# An antibody against an acidic patch on a rhodanese domain

How does an antibody grip a surface where carboxylates crowd around a few hydrophobic side chains? Charged groups give up water reluctantly unless they find a partner, while their greasy neighbours favor being covered. This site on a rhodanese domain-containing protein from Bacillales poses both problems at once.

Target sequence: MKTIKPVELSNRLQKNEEVFILDVRAEEKYNHYHIKEQYIHSVNIEKTHIFDENDMESISSLPKDKEIIITCTTGNSARKCAEILAEKEFNVTLLEGGITAWKDYKATK

Starting antibody Fv: VH: QVQLVQSGAEVKKPGASVKVSCKASGYTFTKYQMHWVRQAPGQGLEWMGYIYARLDYIKYNEKFKGKATMTSDTSASTAYMELSSLRSDDTAVYYCARRGSSLNLYFAYWGQGTTVTVSS VL: DIVMTQSPSTLSASVGDRVTITCKASQSISKYLAWYQQKPGKAPKLLISDASTLQSGVPSRFSGSGSGTEFTLTISSLQPDDFATYFCQQRLLSPVTFGQGTKLEIK

The two are predicted to dock like this:
């Protein structure tokens, strides 16, 4: 499984690289805070819709032709979701340590 | 080769419970959902839900919540479905089923079916 | 729930005939439809996935078409082994639902 650290993601954004992020947390948590910056396209799909392999409607907006960086609070749920999406041939990369690690990185910058 | 082998036929009285088993072989049991599908005599197929042992996650068709309880024993590669408070309209063949590999998300593998007959 | 309606309920045909079975969905399901064959006393057998993809080991006389709300299963030259009941199934979203079935009988 491909993974990316917060520093690597930050470096790509500094190079004006467009990034697609899938946040698998509950909608309430996403609306309270999620990763958003100029070159980020962010979507929220709560993990149980991805766990349900009979639910193609929920993932119909996800691109098949570009990388999807997957995140949750700490990365555990996102890892499970990434495995499922990879079996459906999505191009997925896990954000190591999730939003927590991203916040910690941004706080030290 | 993937195999799903179910427990034998059951005859029960109304009000009783039954537990059907589905033993899986030829793949990593926890990697795939195990679905349950019923077929009443002379009728079509009805999806009941699945258990996904890797995620400790169960999805029930709302119609069967409270009637069916799905569990698994990962060390035995076996899924179970228990039906409670049986009525005559619970008489059916009960199948376990698994999706295909890779991109085939449809039911490629089926158990042989377990006939449950509920009669007074 | 997405309702899947098959027609006809019963179809009588002879060996060598071309037969068509229709499945209609109560809402668009894109291509997320499968066809199954079931013989008496046996579990269903997956024939076609994603509306048109023939499964390995299934004879090429079987084909599927359609998208959205209307789908067809076609057997181009009916063989004795093809007399069975056929079911469609959607998997766009839970609960997974099946058509009521089409019984294909020898004429």
């Amino acid at each position: 499984m491909k993974t990316i650290k917060p520093v690597e993601l930050s470096n790509r954004l500094q190079k004006n690289e467009e990034v697609f992020i899938l946040d698998v947390r509950a909608e309430e948590k996403y609306n309270h805070y999620h990763i958003k910056e100029q070159y980020i396209h962010s979507v929220n799909i709560e993990k149980t819709h991805i766990f349900d392999e009979n639910d193609m409607e929920s993932i119909s907006s996800l691109p098949k032709d570009k990388e999807i960086i997957i995140t949750c609070t700490t990365g555990n749920s996102a890892r499970k979701c990434a495995e499922i999406l990879a079996e459906k041939e999505f191009n997925v990369t896990l954000l190591e340590g999730g939003i927590t690690a991203w916040k910690d990185y941004k706080a030290t910058k | 080769q993937v195999q799903l082998v179910q427990s034998g036929a059951e005859v029960k009285k109304p009000g009783a419970s039954v537990k059907v088993s589905c033993k899986a072989s030829g793949y990593t049991f926890t990697k795939y959902q195990m679905h349950w599908v019923r077929q009443a005599p002379g009728q079509g197929l009805e999806w009941m839900g699945y258990i996904y042992a890797r995620l400790d996650y169960i999805k029930y068709n709302e119609k069967f919540k409270g009637k069916a309880t799905m569990t698994s024993d990962t060390s035995a590669s076996t899924a179970y479905m228990e039906l409670s408070s049986l009525r005559s309209d619970d008489t059916a063949v009960y199948y376990c089923a698994r999706r295909g590999s890779s991109l085939n998300l449809y039911f490629a593998y089926w158990g042989q079916g377990t006939t449950v007959t509920v009669s007074s | 729930d997405i309702v899947m309606t098959q027609s006809p309920s019963t179809l009588s045909a002879s060996v060598g005939d071309r037969v068509t079975i229709t499945c209609k969905a109560s809402q668009s399901i894109s291509k997320y439809l499968a066809w199954y064959q079931q013989k008496p006393g046996k579990a269903p057998k997956l024939l076609i996935s994603d509306a048109s993809t023939l499964q390995s080991g299934v004879p090429s006389r079987f084909s599927g078409s359609g998208s959205g709300t209307e789908f067809t299963l076609t057997i181009s030259s009916l063989q004795p082994d093809d007399f069975a009941t056929y079911f469609c199934q959607q998997r766009l979203l839970s609960p997974v639902t099946f058509g009521q079935g089409t019984k294909l009988e020898i004429k």

All structures and binding effects here come from computation, not measurement. HC and LC mark the antibody's heavy and light chains, each numbered sequentially.

## Around the target's acidic loop

Would LC Ser94→Tyr be a gain or a loss for binding? A predicted loss. In CDR-L3, the serine hydrogen-bonds to target Asp52. The variant cannot be placed reliably on the target, so crowding by the larger ring is only a guess.

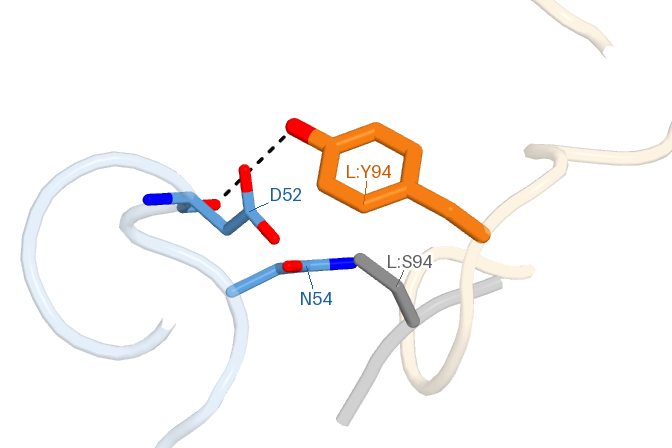
LC Ser94→Tyr near target Asp52 and Asn54, with the old side chain gray, the new one orange and target residues blue. Here and below, any dashes link polar atoms that lie close in one sampled model; the discussion ignores those that don't recur across predictions.

Would a variant combining HC Ser102→Lys and LC Arg91→Val bind better or worse than the running best? About the same, by prediction. The serine hardly reaches the target, whereas lysine forms salt bridges with target Glu53 and Glu87. However, HC Arg99 loses its own bridge to Glu87, and valine gives up LC Arg91's hydrogen bond to the target Glu53 backbone and its contact with Met56. Gains and losses may cancel.

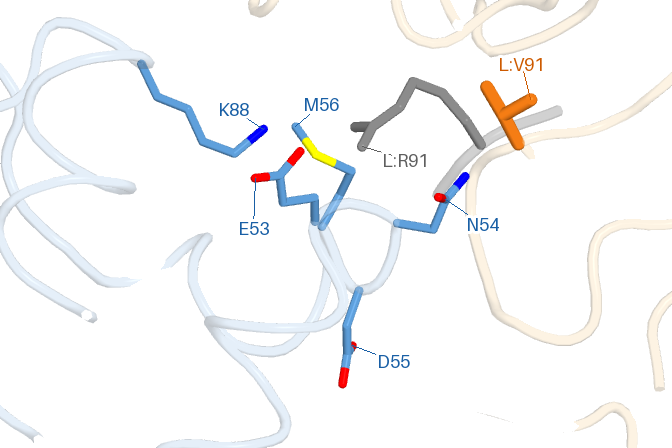
LC Arg91→Val near target Glu53, Asn54, Met56 and Lys88.

What is the expected outcome of LC Leu93→Val? Probably unchanged binding. Both residues rest against target Glu57 and make a backbone hydrogen bond with target Asn54, so shortening the side chain appears to matter little.

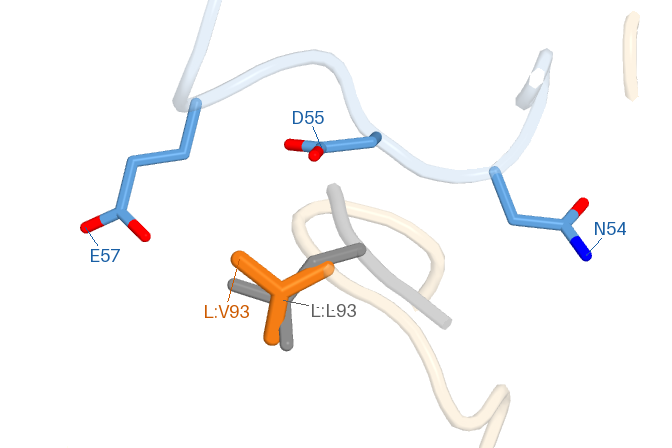
LC Leu93→Val beside target Asn54, Asp55 and Glu57.

Would LC Tyr32→Gly be a gain or a loss? A large predicted loss. This CDR-L1 ring lies against target Met56, and glycine has no side chain to replace it. Lost hydrophobic cover is a plausible cause, although the variant yields no trustworthy model of the complex.

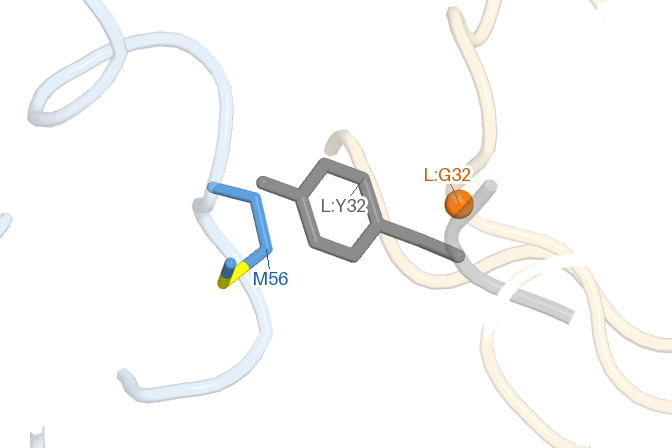
LC Tyr32→Gly beside target Met56.

Would the HC Gln33→Lys variant bind better or worse? Worse, the prediction says. In CDR-H1, glutamine hydrogen-bonds to the backbone of target Phe51 and leans on Glu53. How the lysine variant sits is uncertain, but the result suggests that a positive charge cannot stand in for a well-placed amide.

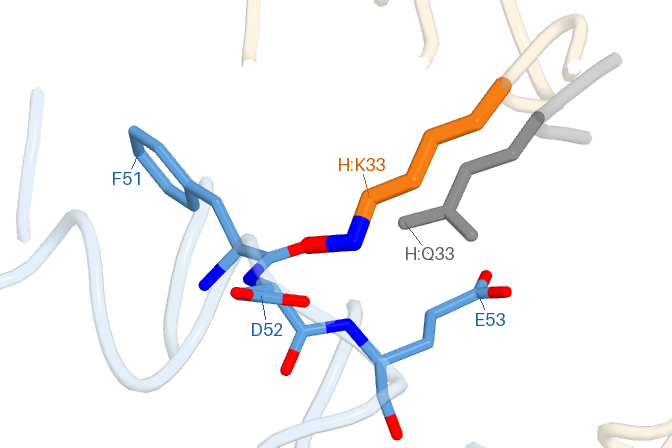
HC Gln33→Lys near target Phe51, Asp52 and Glu53.

What should we expect from LC Leu93→Arg? Probably improved binding, and this variant replaces the starting design as the running best. Leucine merely touches target Glu57, while arginine forms a salt bridge with it and keeps the backbone bond to target Asn54. Other polar contacts appear too, including a bridge from HC Lys59 to target Asp52. That bridge also appears with valine here, without benefit, so pairing with Glu57 is the likelier explanation.

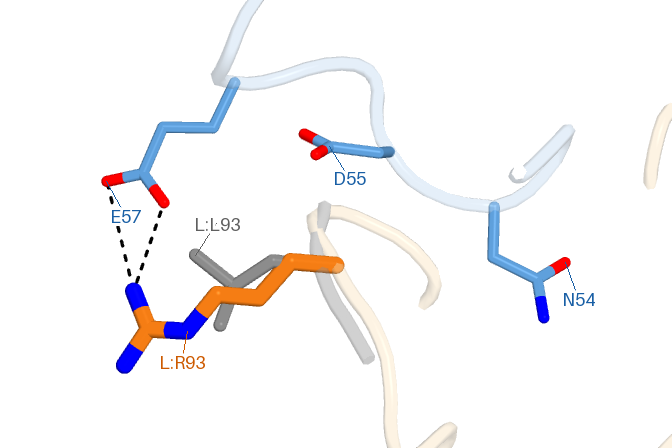
LC Leu93→Arg beside target Asn54, Asp55 and Glu57.

## CDR-H3 and CDR-L3

Would HC Leu105→Gln be a gain or a loss? Neither, as computed. This CDR-H3 leucine rests on target Glu53, while glutamine only grazes Glu53, Met56 and Lys88. The leucine stays, although its contact seems to contribute little.

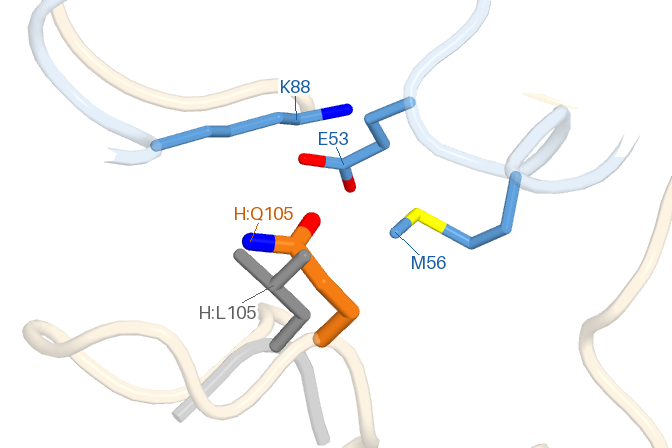
HC Leu105→Gln near target Glu53, Met56 and Lys88.

Would HC Leu103→Gly together with LC Leu92→Tyr bind better or worse than the running best? Better, by prediction, and both are carried forward. Glycine gives up leucine's contacts with target Lys88 and Glu89. Tyrosine keeps the backbone hydrogen bonds to target Met56 and Glu57, and now lies against Met56 as well as Glu57. Aromatic rings suit methionine, and withdrawing a greasy group from charged neighbours may also help, but neither substitution can be credited alone.

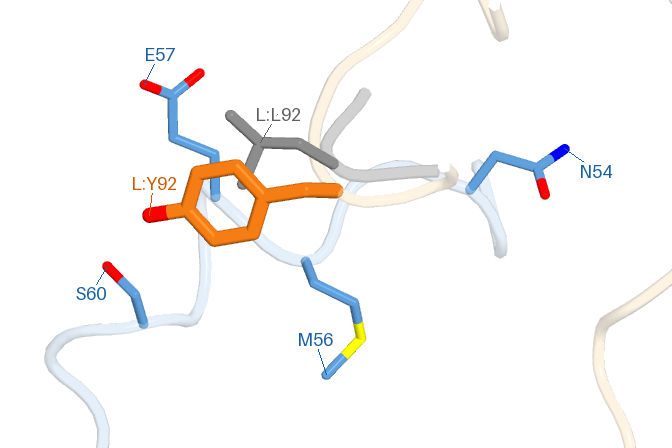
LC Leu92→Tyr near target Asn54, Met56, Glu57 and Ser60.

What is the expected outcome of HC Arg99→Phe? Probably diminished binding. From CDR-H3, arginine forms salt bridges with target Glu53 and Glu87, whereas phenylalanine only brushes Glu53 and Asn54. The carboxylates lose a positive partner, a likely cost, and HC Gln33 also loses its hydrogen bond to target Phe51.

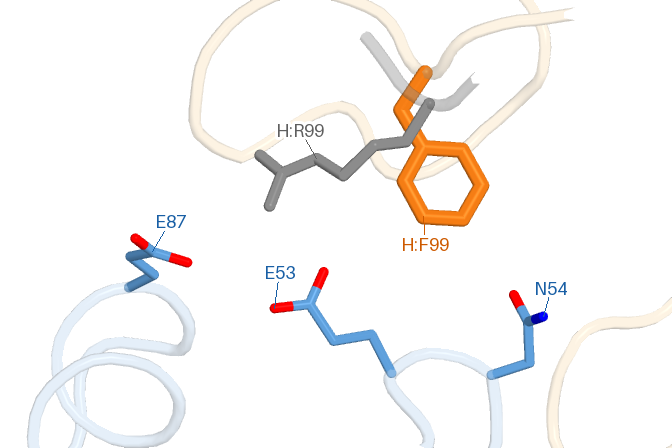
HC Arg99→Phe near target Glu53, Asn54 and Glu87.

## Between the target's loop and helix

Would HC Tyr52→Trp be a gain or a loss? Neither is predicted, so tyrosine remains. In CDR-H2, it skims target Phe51, Glu53 and Ile84. The larger indole settles against Ile84, but that hydrophobic contact apparently adds too little to register.

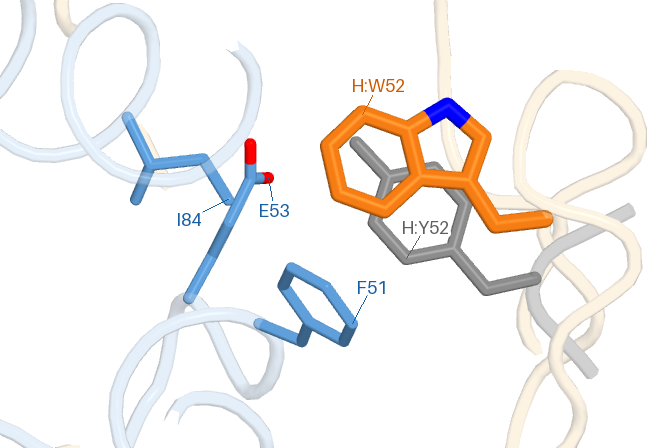
HC Tyr52→Trp near target Phe51, Glu53 and Ile84.

Would the LC Arg91→Gln variant bind better or worse? About the same in the model, and arginine stays. Glutamine keeps the hydrogen bond to target Asn54 but loses the one to the Glu53 backbone, along with the Met56 contact. It also removes a positive charge close to target Lys88, which may compensate.

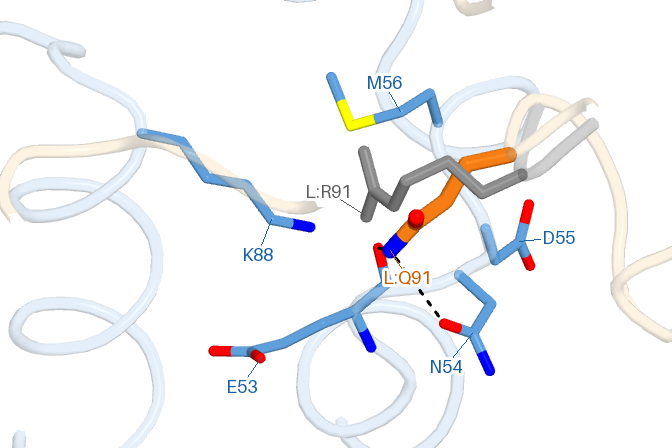
LC Arg91→Gln near target Glu53, Asn54, Met56 and Lys88.

What should we expect from HC Arg54→Thr? Probably unchanged binding, so the running best stands. A CDR-H2 salt bridge to target Glu83 disappears, and threonine scarcely reaches target Lys80. Some salt bridges only just repay the cost of shedding water, and this may be one.

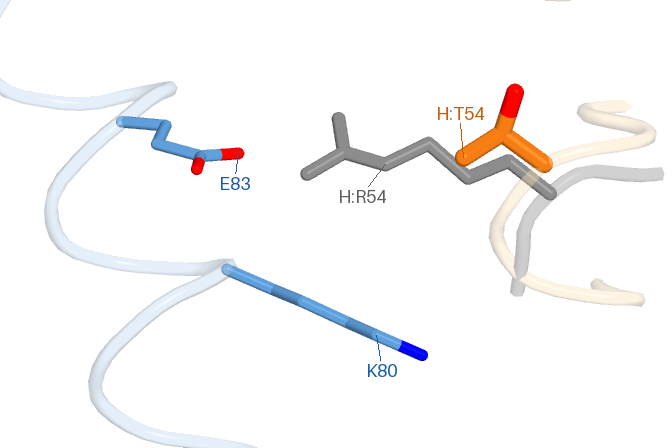
HC Arg54→Thr beside target Lys80 and Glu83.

Would HC Arg99→Tyr with HC Leu105→Pro be a gain or a loss? A predicted loss. Tyrosine offers a hydrogen bond to target Asn54 in place of the salt bridges to Glu53 and Glu87. Proline largely abandons leucine's contacts with target Glu53 and Lys88, and could also constrain the loop. Losing the charge fits the phenylalanine result, though either substitution may contribute.

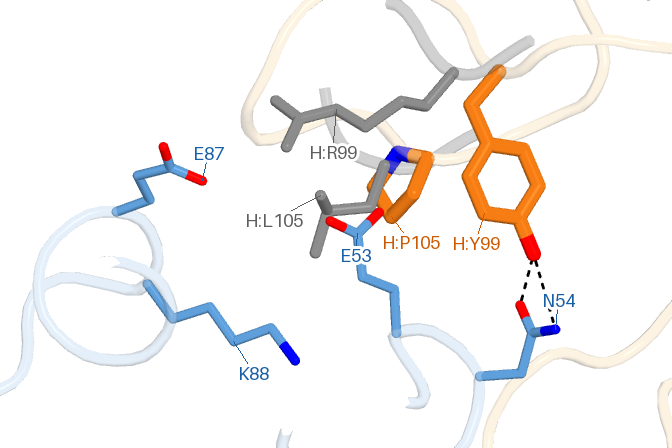
HC Arg99→Tyr and HC Leu105→Pro near target Glu53, Asn54, Glu87 and Lys88.

## CDR-H2 and CDR-H3

Would the HC Tyr57→Ser variant bind better or worse? Better, as modelled, and it becomes the running best. The CDR-H2 tyrosine sits against target Thr48, while serine makes only glancing contact with Phe51. No new interaction appears elsewhere, so the contacts leave this gain unexplained.

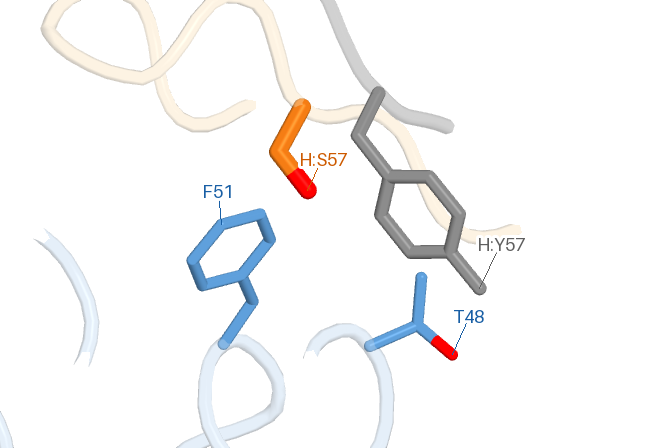
HC Tyr57→Ser beside target Thr48 and Phe51.

With HC Ser57 in place, what is the expected outcome of HC Arg99→Phe? Probably greatly diminished binding. Again the bridges to target Glu53 and Glu87 vanish and the ring hardly engages. This time LC Arg91 also loses its hydrogen bond to target Asn54. Every variant lacking HC Arg99 fares worse, which points to a need for its charge.

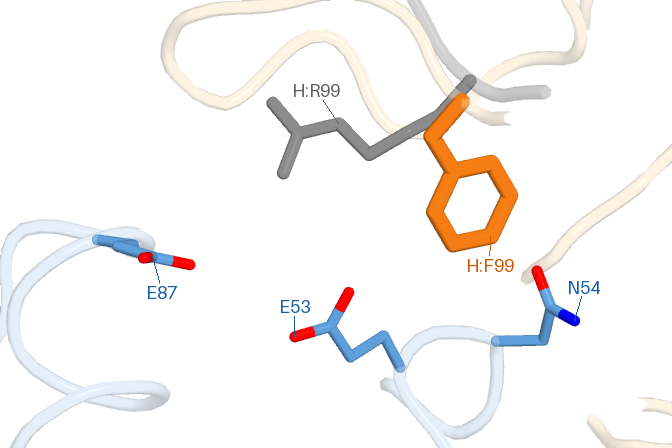
HC Arg99→Phe beside target Glu53, Asn54 and Glu87.

On this same running best, would HC Tyr52→Trp be a gain or a loss? A predicted gain, and it is carried forward. Where tyrosine skims the surface, tryptophan now lies against target Glu53 as well as Ile84. Only HC Tyr57→Ser separates this from the earlier tryptophan variant, so the smaller neighbour may let the indole fit better. A substitution's value can depend on its surroundings.

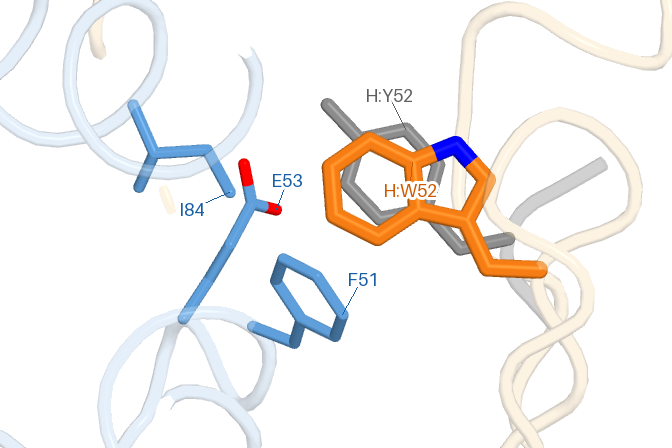
HC Tyr52→Trp beside target Phe51, Glu53 and Ile84.

Would the HC Leu105→Phe variant bind better or worse than the running best? Better, by prediction, and it is kept. Phenylalanine retains leucine's contacts with target Glu53 and Lys88 and extends to Glu87. Charged side chains have hydrocarbon stems, and a broad ring may cover these more fully than leucine, glutamine or proline can.

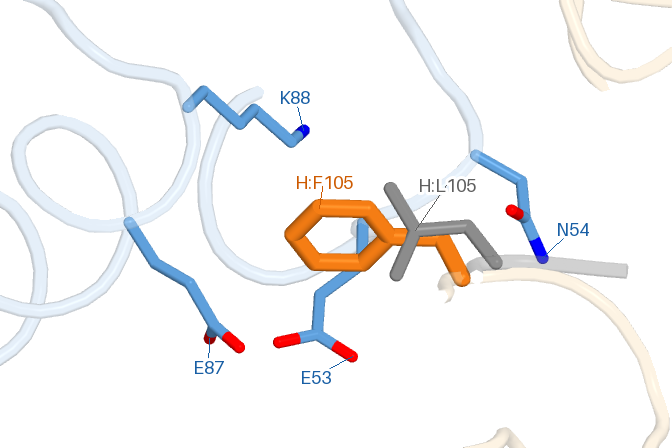
HC Leu105→Phe near target Glu53, Asn54, Glu87 and Lys88.

## The whole interface

The best design overall carries HC Tyr52→Trp, Tyr57→Ser, Leu103→Gly and Leu105→Phe, with LC Leu92→Tyr and Leu93→Arg. It is predicted to bind far better than the start, and its interface is modelled with confidence.

Final design: VH: QVQLVQSGAEVKKPGASVKVSCKASGYTFTKYQMHWVRQAPGQGLEWMGYIWARLDSIKYNEKFKGKATMTSDTSASTAYMELSSLRSDDTAVYYCARRGSSGNFYFAYWGQGTTVTVSS VL: DIVMTQSPSTLSASVGDRVTITCKASQSISKYLAWYQQKPGKAPKLLISDASTLQSGVPSRFSGSGSGTEFTLTISSLQPDDFATYFCQQRYRSPVTFGQGTKLEIK

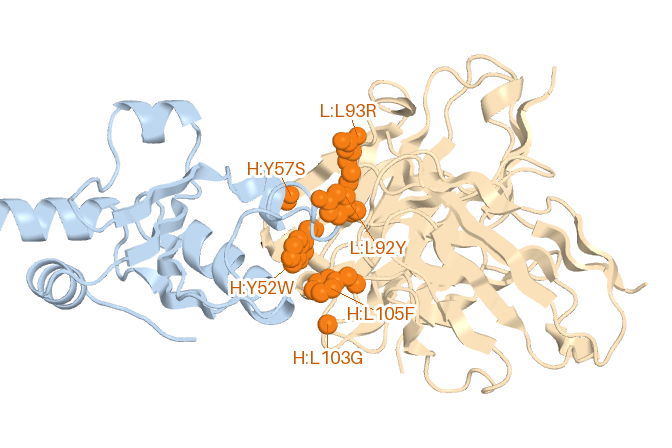
The whole final complex, with the target pale blue, the binder pale orange and side chains that differ from the start as orange spheres.

So what does this target want? The predictions favor positive charge in particular places: arginine at HC 99 for target Glu53 and Glu87, and at LC 93 for target Glu57. The bridge to target Glu83 seems dispensable, and LC 91 tolerates glutamine.

Around those charges, they favor aromatic cover: LC Tyr32 on target Met56, HC Phe105 across target Glu53, Glu87 and Lys88, and HC Trp52 on target Glu53 and Ile84 when HC 57 is serine. LC Tyr92 and HC Gly103 are supported only as a pair. Neutral hydrogen bonders suit HC 33 and LC 94, where glutamine meets the target Phe51 backbone and serine meets target Asp52.

The predictions argue against trading HC Arg99 for a ring, stripping away the LC Tyr32 side chain, putting tyrosine at LC 94, or adding lysine at HC 33 simply because the surface is acidic.